# Side-chain replacements in a minibinder against an archaeal PIN domain

The site posed a problem of mixed chemistry. Its phenylalanines and aliphatic side chains offered nonpolar surface to bury, but lay among lysines and glutamates that needed water or a polar partner. The target was a PIN domain-containing protein from a Micrarchaeota archaeon, and the binder was a 63-residue, three-helix minibinder.

Target sequence: MATKICLDTDVVLDFFKGDMKTVQKIKQYSQADKLCLTSLSYFELLTVIRGSPRWEIVNIVEKMEMLDFDRKAAVRASKIYENAVETHLQLGMRELVIASVCISNKALLLTGKRQPYEGIKGLKFV

Starting binder sequence: MEEVKRKLREILSQKLSDKEFIEKAEEVLEEYGEEVEEYEGSEEKEANALIASFQLMLQLISN

In silico complex, binder last:
Amino acid sequence: MATKICLDTDVVLDFFKGDMKTVQKIKQYSQADKLCLTSLSYFELLTVIRGSPRWEIVNIVEKMEMLDFDRKAAVRASKIYENAVETHLQLGMRELVIASVCISNKALLLTGKRQPYEGIKGLKFV
Amino acid sequence: MEEVKRKLREILSQKLSDKEFIEKAEEVLEEYGEEVEEYEGSEEKEANALIASFQLMLQLISN
């Protein structure tokens, strides 16, 4: 099975802004791996294009596998949340949801900022 | 360069079938791909991103 590589919102935006390191990574991964996007990141992207028609973003990301925050991810999120409380880890809700979706789908996270995700056990990065 | 970028955005924004997109993308990449990728500056970044978007879409379609 091809490796699932989940694109965080900032990576998708960096691609469309022409960040060449990001562009080359995404082109490389699209050849041998499976590009995915969480439904939360899709929502965040849709909010960015509101007020400006950016259908190029929508048309491309709709070709990627969508990873939903389903029941399995929700159970995973609750465990991450409990651990964060016990260890006093400051964790944003968006990062909790994205991490839980990635972990439950065995996907590697590609993000421009790993720091908000630090301390989440089971989350793997590209 | 602004007119090239406008044309590329128009094509990428259309709801095209995979076959229609492939035909358009091949024309775009042949006509503009090398020239845009060699262009420098902030205009280059946006144009390079548009060319890369055609390349990525072709790859996603072929998968």

Nothing was measured in the lab: every structure and every effect was a computed prediction.

In the starting model, binder helix 3 lay across target F15, V23, I26 and I60, while the end of helix 1 and the following loop met target W55, E56 and N59. All replacements were in the binder. Each variant was built from and compared with the parent sequence, the best design up to that point, and only an improvement replaced that parent.

## V4I/N48I/F54L

The predicted effect of V4I/N48I/F54L was positive. In binder helix 3, N48 had only grazed target M20, whereas I48 packed against both G18 and M20. A nonpolar side chain plausibly suited the methionine and the exposed glycine backbone better than an amide did. Binder positions 4 and 54 had no steady target contact before or after, though their contribution could not be excluded. This variant became the parent sequence.

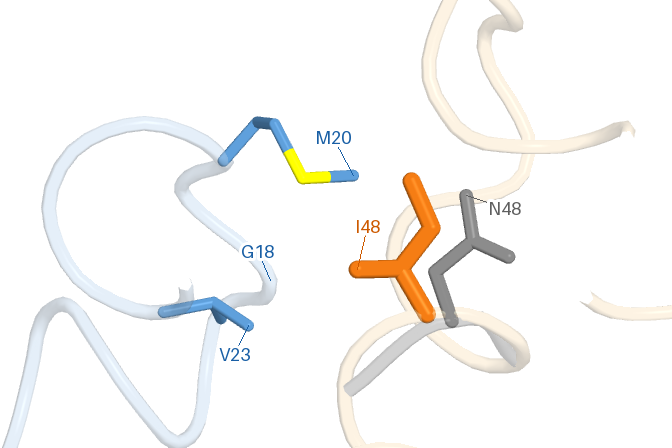
N48I beside target G18, M20 and V23, with the old side chain gray, the new one orange and target residues blue. These views use one predicted model apiece and draw its polar contacts as dashes; the text follows the consensus of the predictions, so the two can differ.

## D18N/Q55I/I61F

D18N/Q55I/I61F had a strongly negative predicted effect, leaving no reliable pose. In the parent, binder D18 in helix 2 had formed a salt bridge with target K63, Q55 had hydrogen-bonded to target K27, and I61 had brushed target K63. Removing the charge and the hydrogen-bonding amide may have cost both lysines their polar partners.

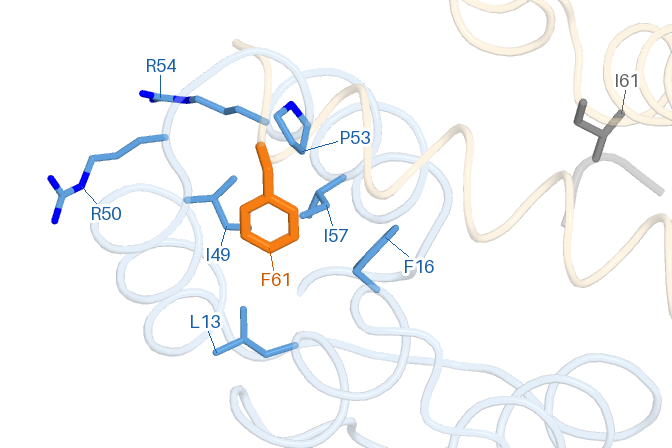
I61F, with the variant laid onto the earlier design's pose, shown with target residues including L13, F16, R50 and R54.

## K45D/A49G/S53A/M57L

For K45D/A49G/S53A/M57L, all in helix 3, the predicted effect was large and negative. Binder A49 had packed on target F16, which G49 only skimmed, although A53 now packed there. L57 kept target I60 and K63 but lost the methionine's contact with N59. D45, like K45, hardly reached target K17 and G18. Glycine may have both thinned the packing and loosened the helix.

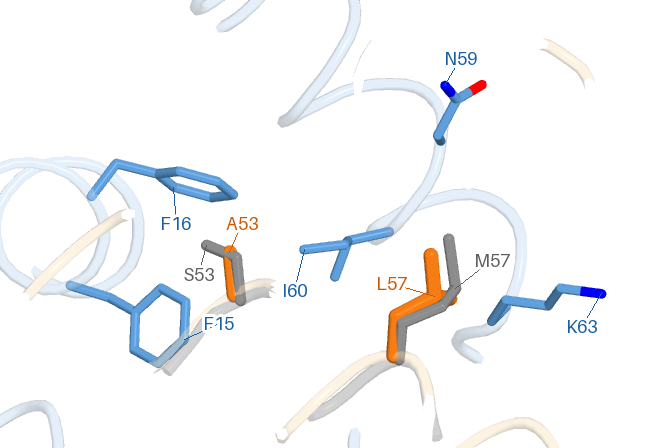
M57L and S53A with target F15, F16, N59, I60 and K63.

## E37K/E38K/A47F/S62Q

E37K/E38K/A47F/S62Q gave a positive predicted effect. None of these binder positions touched the target steadily before or after, so contacts did not explain the gain. The lysines made an acidic stretch of helix 2 less negative, and F47 may have altered packing within the binder, but both explanations were speculative. All four replacements were carried into the parent sequence.

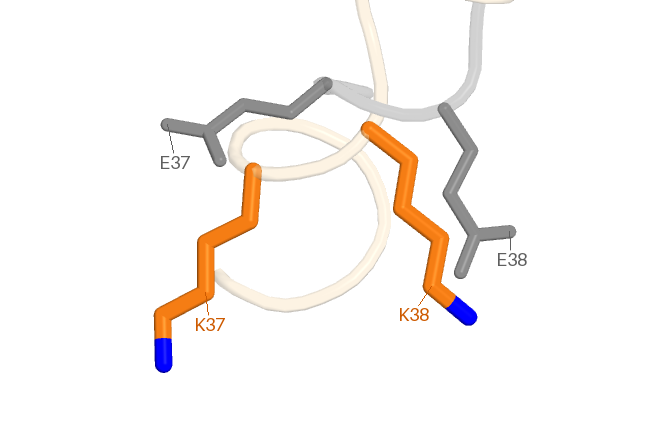
E37K and E38K, with no target residue close enough to be drawn.

## D18E/K45R/A49L/S53A

With D18E/K45R/A49L/S53A, the predicted effect was sharply negative, and the binder could not be placed with confidence. Binder positions 18 and 45 kept their charges, but a longer glutamate might have shifted the salt bridge to target K63. Leucine may also have crowded target F16, where binder A49 had fitted. Binder K45 and S53 had made only marginal contacts.

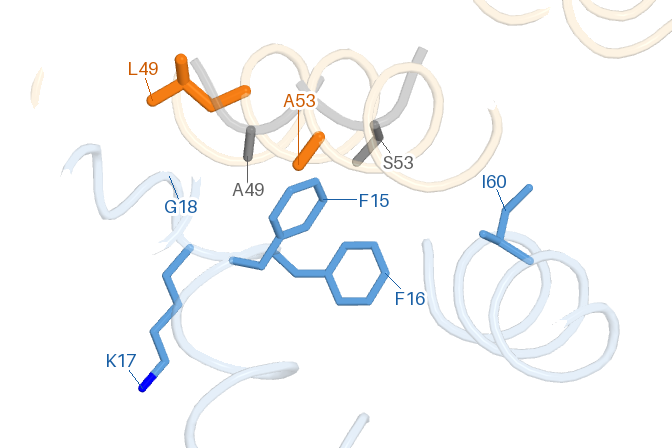
A49L and S53A near target F15, F16, K17, G18 and I60.

## A49K/Q55E/L60H

The predicted effect of A49K/Q55E/L60H was heavily negative, with no dependable pose. Binder A49 had rested on target F16, and L60 on target K63 and M64, so charged or polar groups had replaced two nonpolar contacts. Burying them would probably have been costly. Binder Q55 only grazed target K27 in this parent, and a potential charge pair there did not rescue the variant.

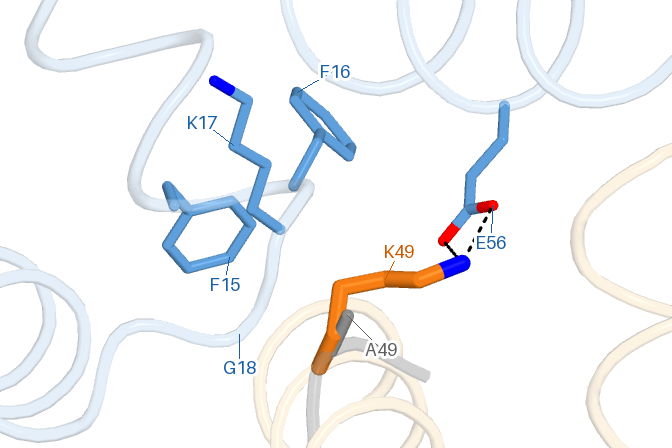
A49K among target F15, F16, K17, G18 and E56.

## D18G/E40L/A49W/A52L

D18G/E40L/A49W/A52L produced a large negative predicted effect and no trustworthy complex. Binder A49 had packed on target F16 and A52 on target F15 and V23. Contacts made by methyl groups implied a close approach, with little room for tryptophan or leucine. The variant also removed the carboxylate paired with target K63 and changed binder E40, which had lain against target M20.

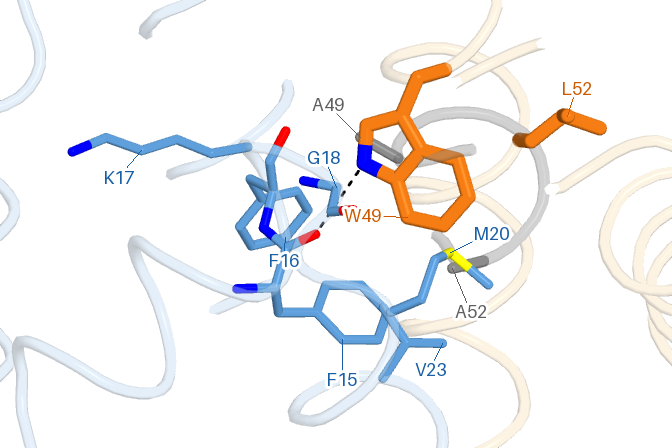
A49W and A52L with target F15, F16, M20 and V23.

## L12T/D18T/I48T/N63H

The predicted effect was strongly negative for L12T/D18T/I48T/N63H, whose pose was uncertain. Threonine offered less nonpolar surface than binder L12 had presented to target E56, or binder I48 to target G18 and M20, and it could not form a salt bridge with target K63. Binder N63 had hydrogen-bonded to the target S30 backbone. Any of these scattered changes could have mattered.

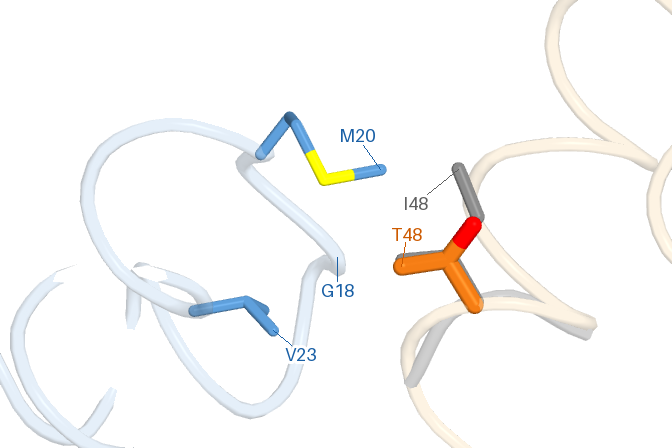
I48T beside target G18, M20 and V23.

## E40K/I48L/A49E/A52H

E40K/I48L/A49E/A52H had a deeply negative predicted effect, and no convincing pose emerged. Larger, polar side chains replaced the binder alanines that had met target F15, F16 and V23, probably a mismatch in both size and chemistry. Binder positions 40 and 48 had both packed on target M20, but the milder I48L could not be judged separately.

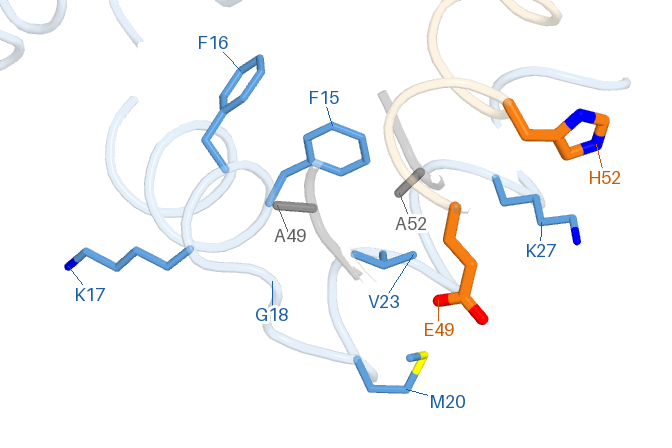
A49E and A52H, with the variant laid onto the earlier design's pose, near target F15, F16, V23 and K27.

## I4V/R9K/I48N

For I4V/R9K/I48N, the predicted effect was negative by a wide margin. Binder N48 still packed on target M20 but lost G18, and binder E40 and A49 lost their packing on target M20 and F16. Position 4 stayed clear of the target, while K9, like R9, only brushed target E56. The local losses suggested that isoleucine had helped seat this end of helix 3.

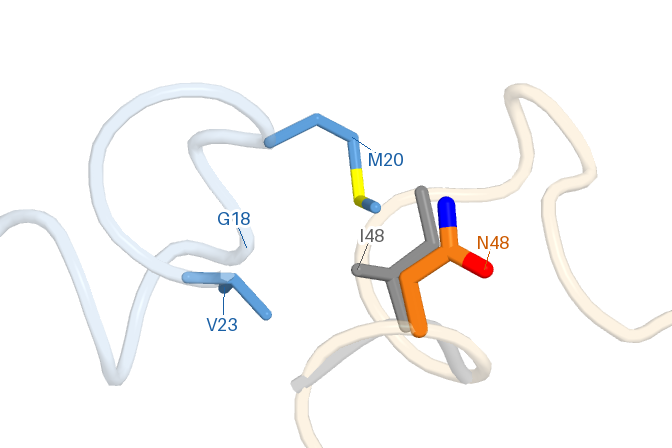
I48N beside target G18, M20 and V23.

## R9K/L12E/K15Y

A large negative predicted effect followed R9K/L12E/K15Y, with no secure placement of the binder. Binder L12 in helix 1 had packed on target E56 and made a backbone hydrogen bond to target N59, while loop residue K15 had paired with target E62. Adding an acid and removing a base plausibly disfavored this acidic patch. Binder R9 had been peripheral.

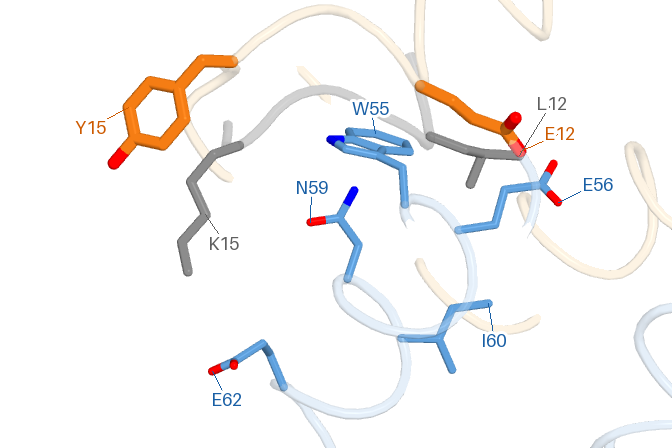
L12E and K15Y with target W55, E56, N59, I60 and E62.

## L12E/M57L/L60F

The predicted effect of L12E/M57L/L60F was strongly negative. Binder E12 packed on target W55 instead of E56, perhaps avoiding the like charge, and the backbone bond to target N59 was lost. Binder L57 exchanged target K63 for W55 and E56, and F60 exchanged target M64 for L35 and I60.

Binder F21, S53 and Q55 gained contacts with target W55, E56 and K27, respectively. These apparently did not offset the disruption, which included the bonds from binder Q14 and K15 to target N59 and E62.

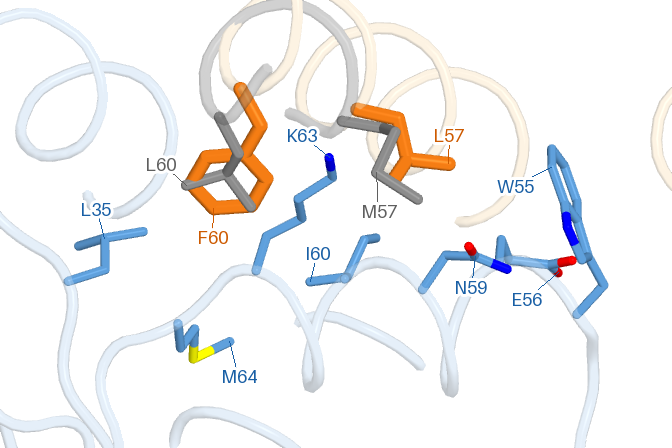
M57L and L60F among target L35, W55, N59, I60, K63 and M64.

## I4V/F47A/I48N

I4V/F47A/I48N was far on the negative side in predicted effect. Binder N48 hydrogen-bonded to the target G18 backbone, and Q55 to target K27. However, binder positions 40 and 48 no longer packed on target M20, A49 left target F16, and the salt bridge to target E62 disappeared. The new hydrogen bonds seemed poor compensation. Positions 4 and 47 made no steady target contact, but could have acted indirectly.

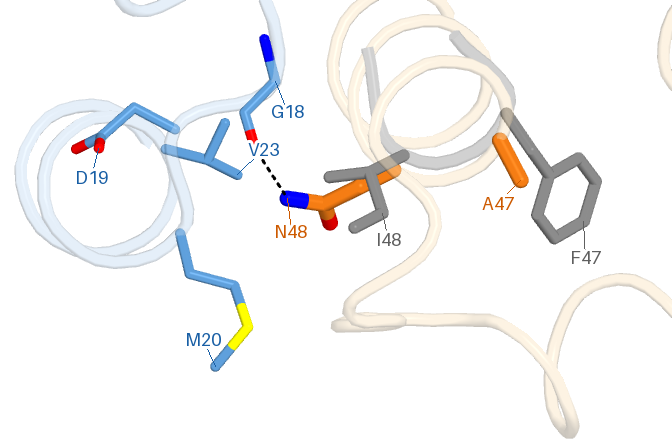
I48N and F47A with target G18, D19, M20 and V23.

## I48Y/A52L/S53Y

I48Y/A52L/S53Y had a severely negative predicted effect and yielded no reliable pose. All three replacements enlarged the contact face of helix 3. Binder I48 and A52 had already packed on the target, and S53 had skimmed target F15, F16 and I60, so the extra bulk probably held the helix away.

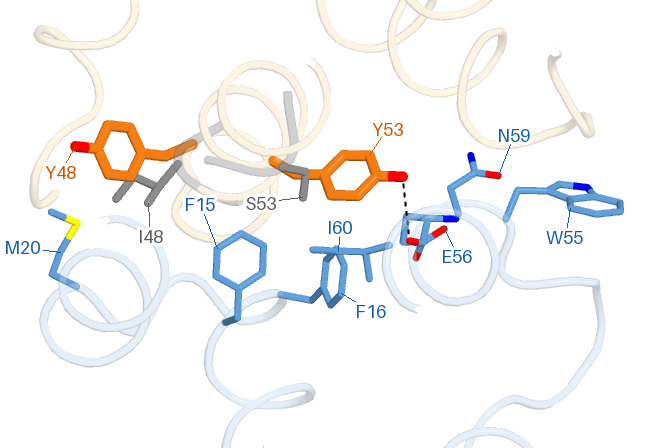
S53Y and I48Y with target residues including F15, F16, M20 and I60.

## R9I/S13W/A49S/Q59E

With R9I/S13W/A49S/Q59E, the predicted effect was large and negative, and the pose was left in doubt. Binder R9 and S13 had lightly touched the region around target E56, where tryptophan might not have fitted. S49 brought a hydroxyl to the contact with target F16, and E59 added charge where glutamine had packed on target S30 and Q31. No single cause could be assigned.

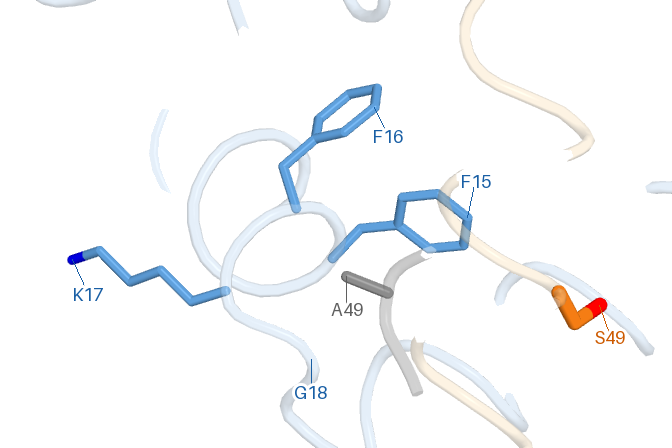
A49S, with the variant laid onto the earlier design's pose, near target F15, F16, K17 and G18.

## R9Q/A49V/L50I

The predicted effect of R9Q/A49V/L50I was steeply negative. Binder V49 still packed on target F16, but I48 lost target G18 and E40 lost target M20. Binder positions 9 and 50 gave up their faint contact with target E56. Adjacent β-branched residues at 48, 49 and 50 may have strained the helix or displaced it.

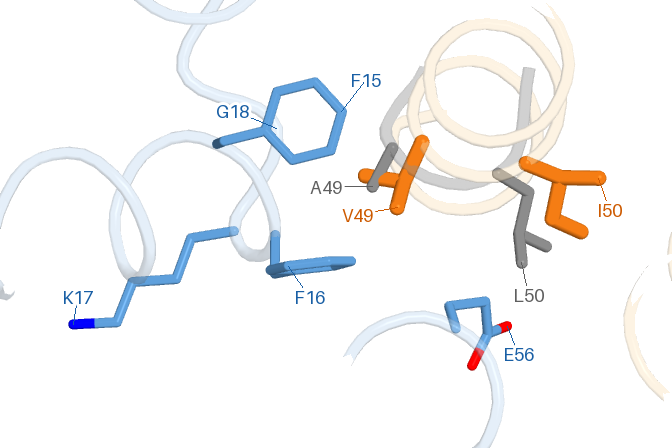
A49V and L50I with target F15, F16, G18 and E56.

## K45E/I48S/S53A/Q59Y

K45E/I48S/S53A/Q59Y carried a large negative predicted effect. Binder S48 only grazed target M20, which E40 also lost. Binder Y59 kept target Q31 but not S30, and N63 lost its hydrogen bond to the S30 backbone. A53 packed on target F15, while position 45 remained marginal. Helix 3 appeared to have loosened its hold at both ends.

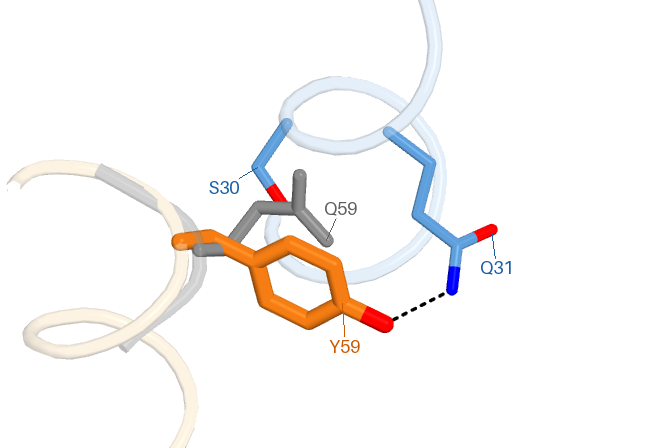
Q59Y beside target S30 and Q31.

## D18G/A52P/L60P/N63M

For D18G/A52P/L60P/N63M, the predicted effect was strongly negative, without a credible pose. Prolines lack a backbone NH and probably disrupted helix 3 where it had packed on target F15, V23, K63 and M64. The side chains bonded to target K63 and the S30 backbone were also removed.

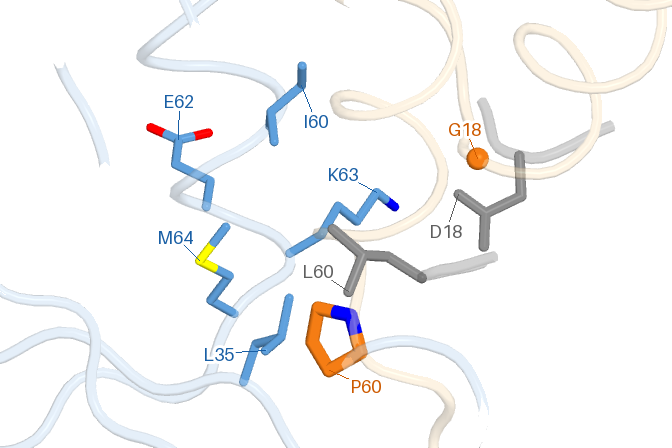
L60P and D18G, with the variant laid onto the earlier design's pose, near target L35, I60, E62, K63 and M64.

## I48N/Q55R/M57L/Q59Y

I48N/Q55R/M57L/Q59Y had a very negative predicted effect. Binder L57 preserved the methionine's contacts, Y59 added a hydrogen bond to the target Q31 backbone, and S53 gained one to target E56. R55 lost touch with target K27, and binder K15 left target E62 for W55. Binder N48 kept target M20 but lost G18, while E40 and A49 lost target M20 and F16, as in the other I48N variants. That recurrence implicated position 48 without isolating it.

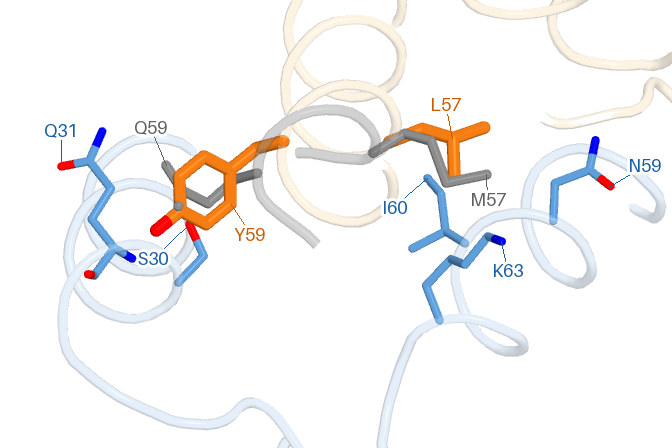
M57L and Q59Y with target S30, Q31, N59, I60 and K63.

## The final design and what the predictions favored

The best design combined V4I/N48I/F54L with E37K/E38K/A47F/S62Q. Its predicted effect relative to the start was strongly positive, and its interface was modelled with confidence.

Final binder sequence: MEEIKRKLREILSQKLSDKEFIEKAEEVLEEYGEEVKKYEGSEEKEFIALIASLQLMLQLIQN

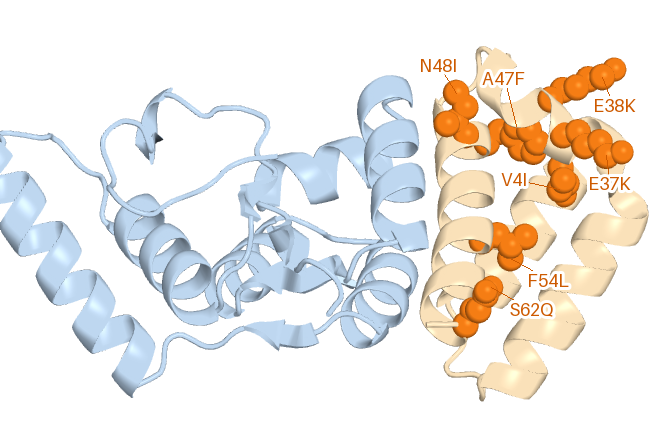
The final complex, with the target pale blue, the binder pale orange and side chains that differ from the start as orange spheres.

The predictions favored an intact helix 3 with a closely fitted, nonpolar face. This meant isoleucine at binder position 48 against target G18 and M20, with binder E40 alongside, and small alanines at 49 and 52 against target F16, F15 and V23. Farther along, binder L56, M57 and L60 covered target F15, I26, I60 and M64, although L56 was never varied.

Around that core, the favored design paired binder D18 with target K63 and binder K15 with target E62. Binder L12 and Q14 made backbone hydrogen bonds to target N59, while the amides of binder Q59 and N63 met the region of target S30 and Q31.

Because replacements always came in groups, each preference remained an inference. The predictions argued against bulk or charge at binder positions 49 and 52, glycine or proline in helix 3, an acid at 12, replacing D18 or I48, and trading nonpolar packing for extra hydrogen bonds.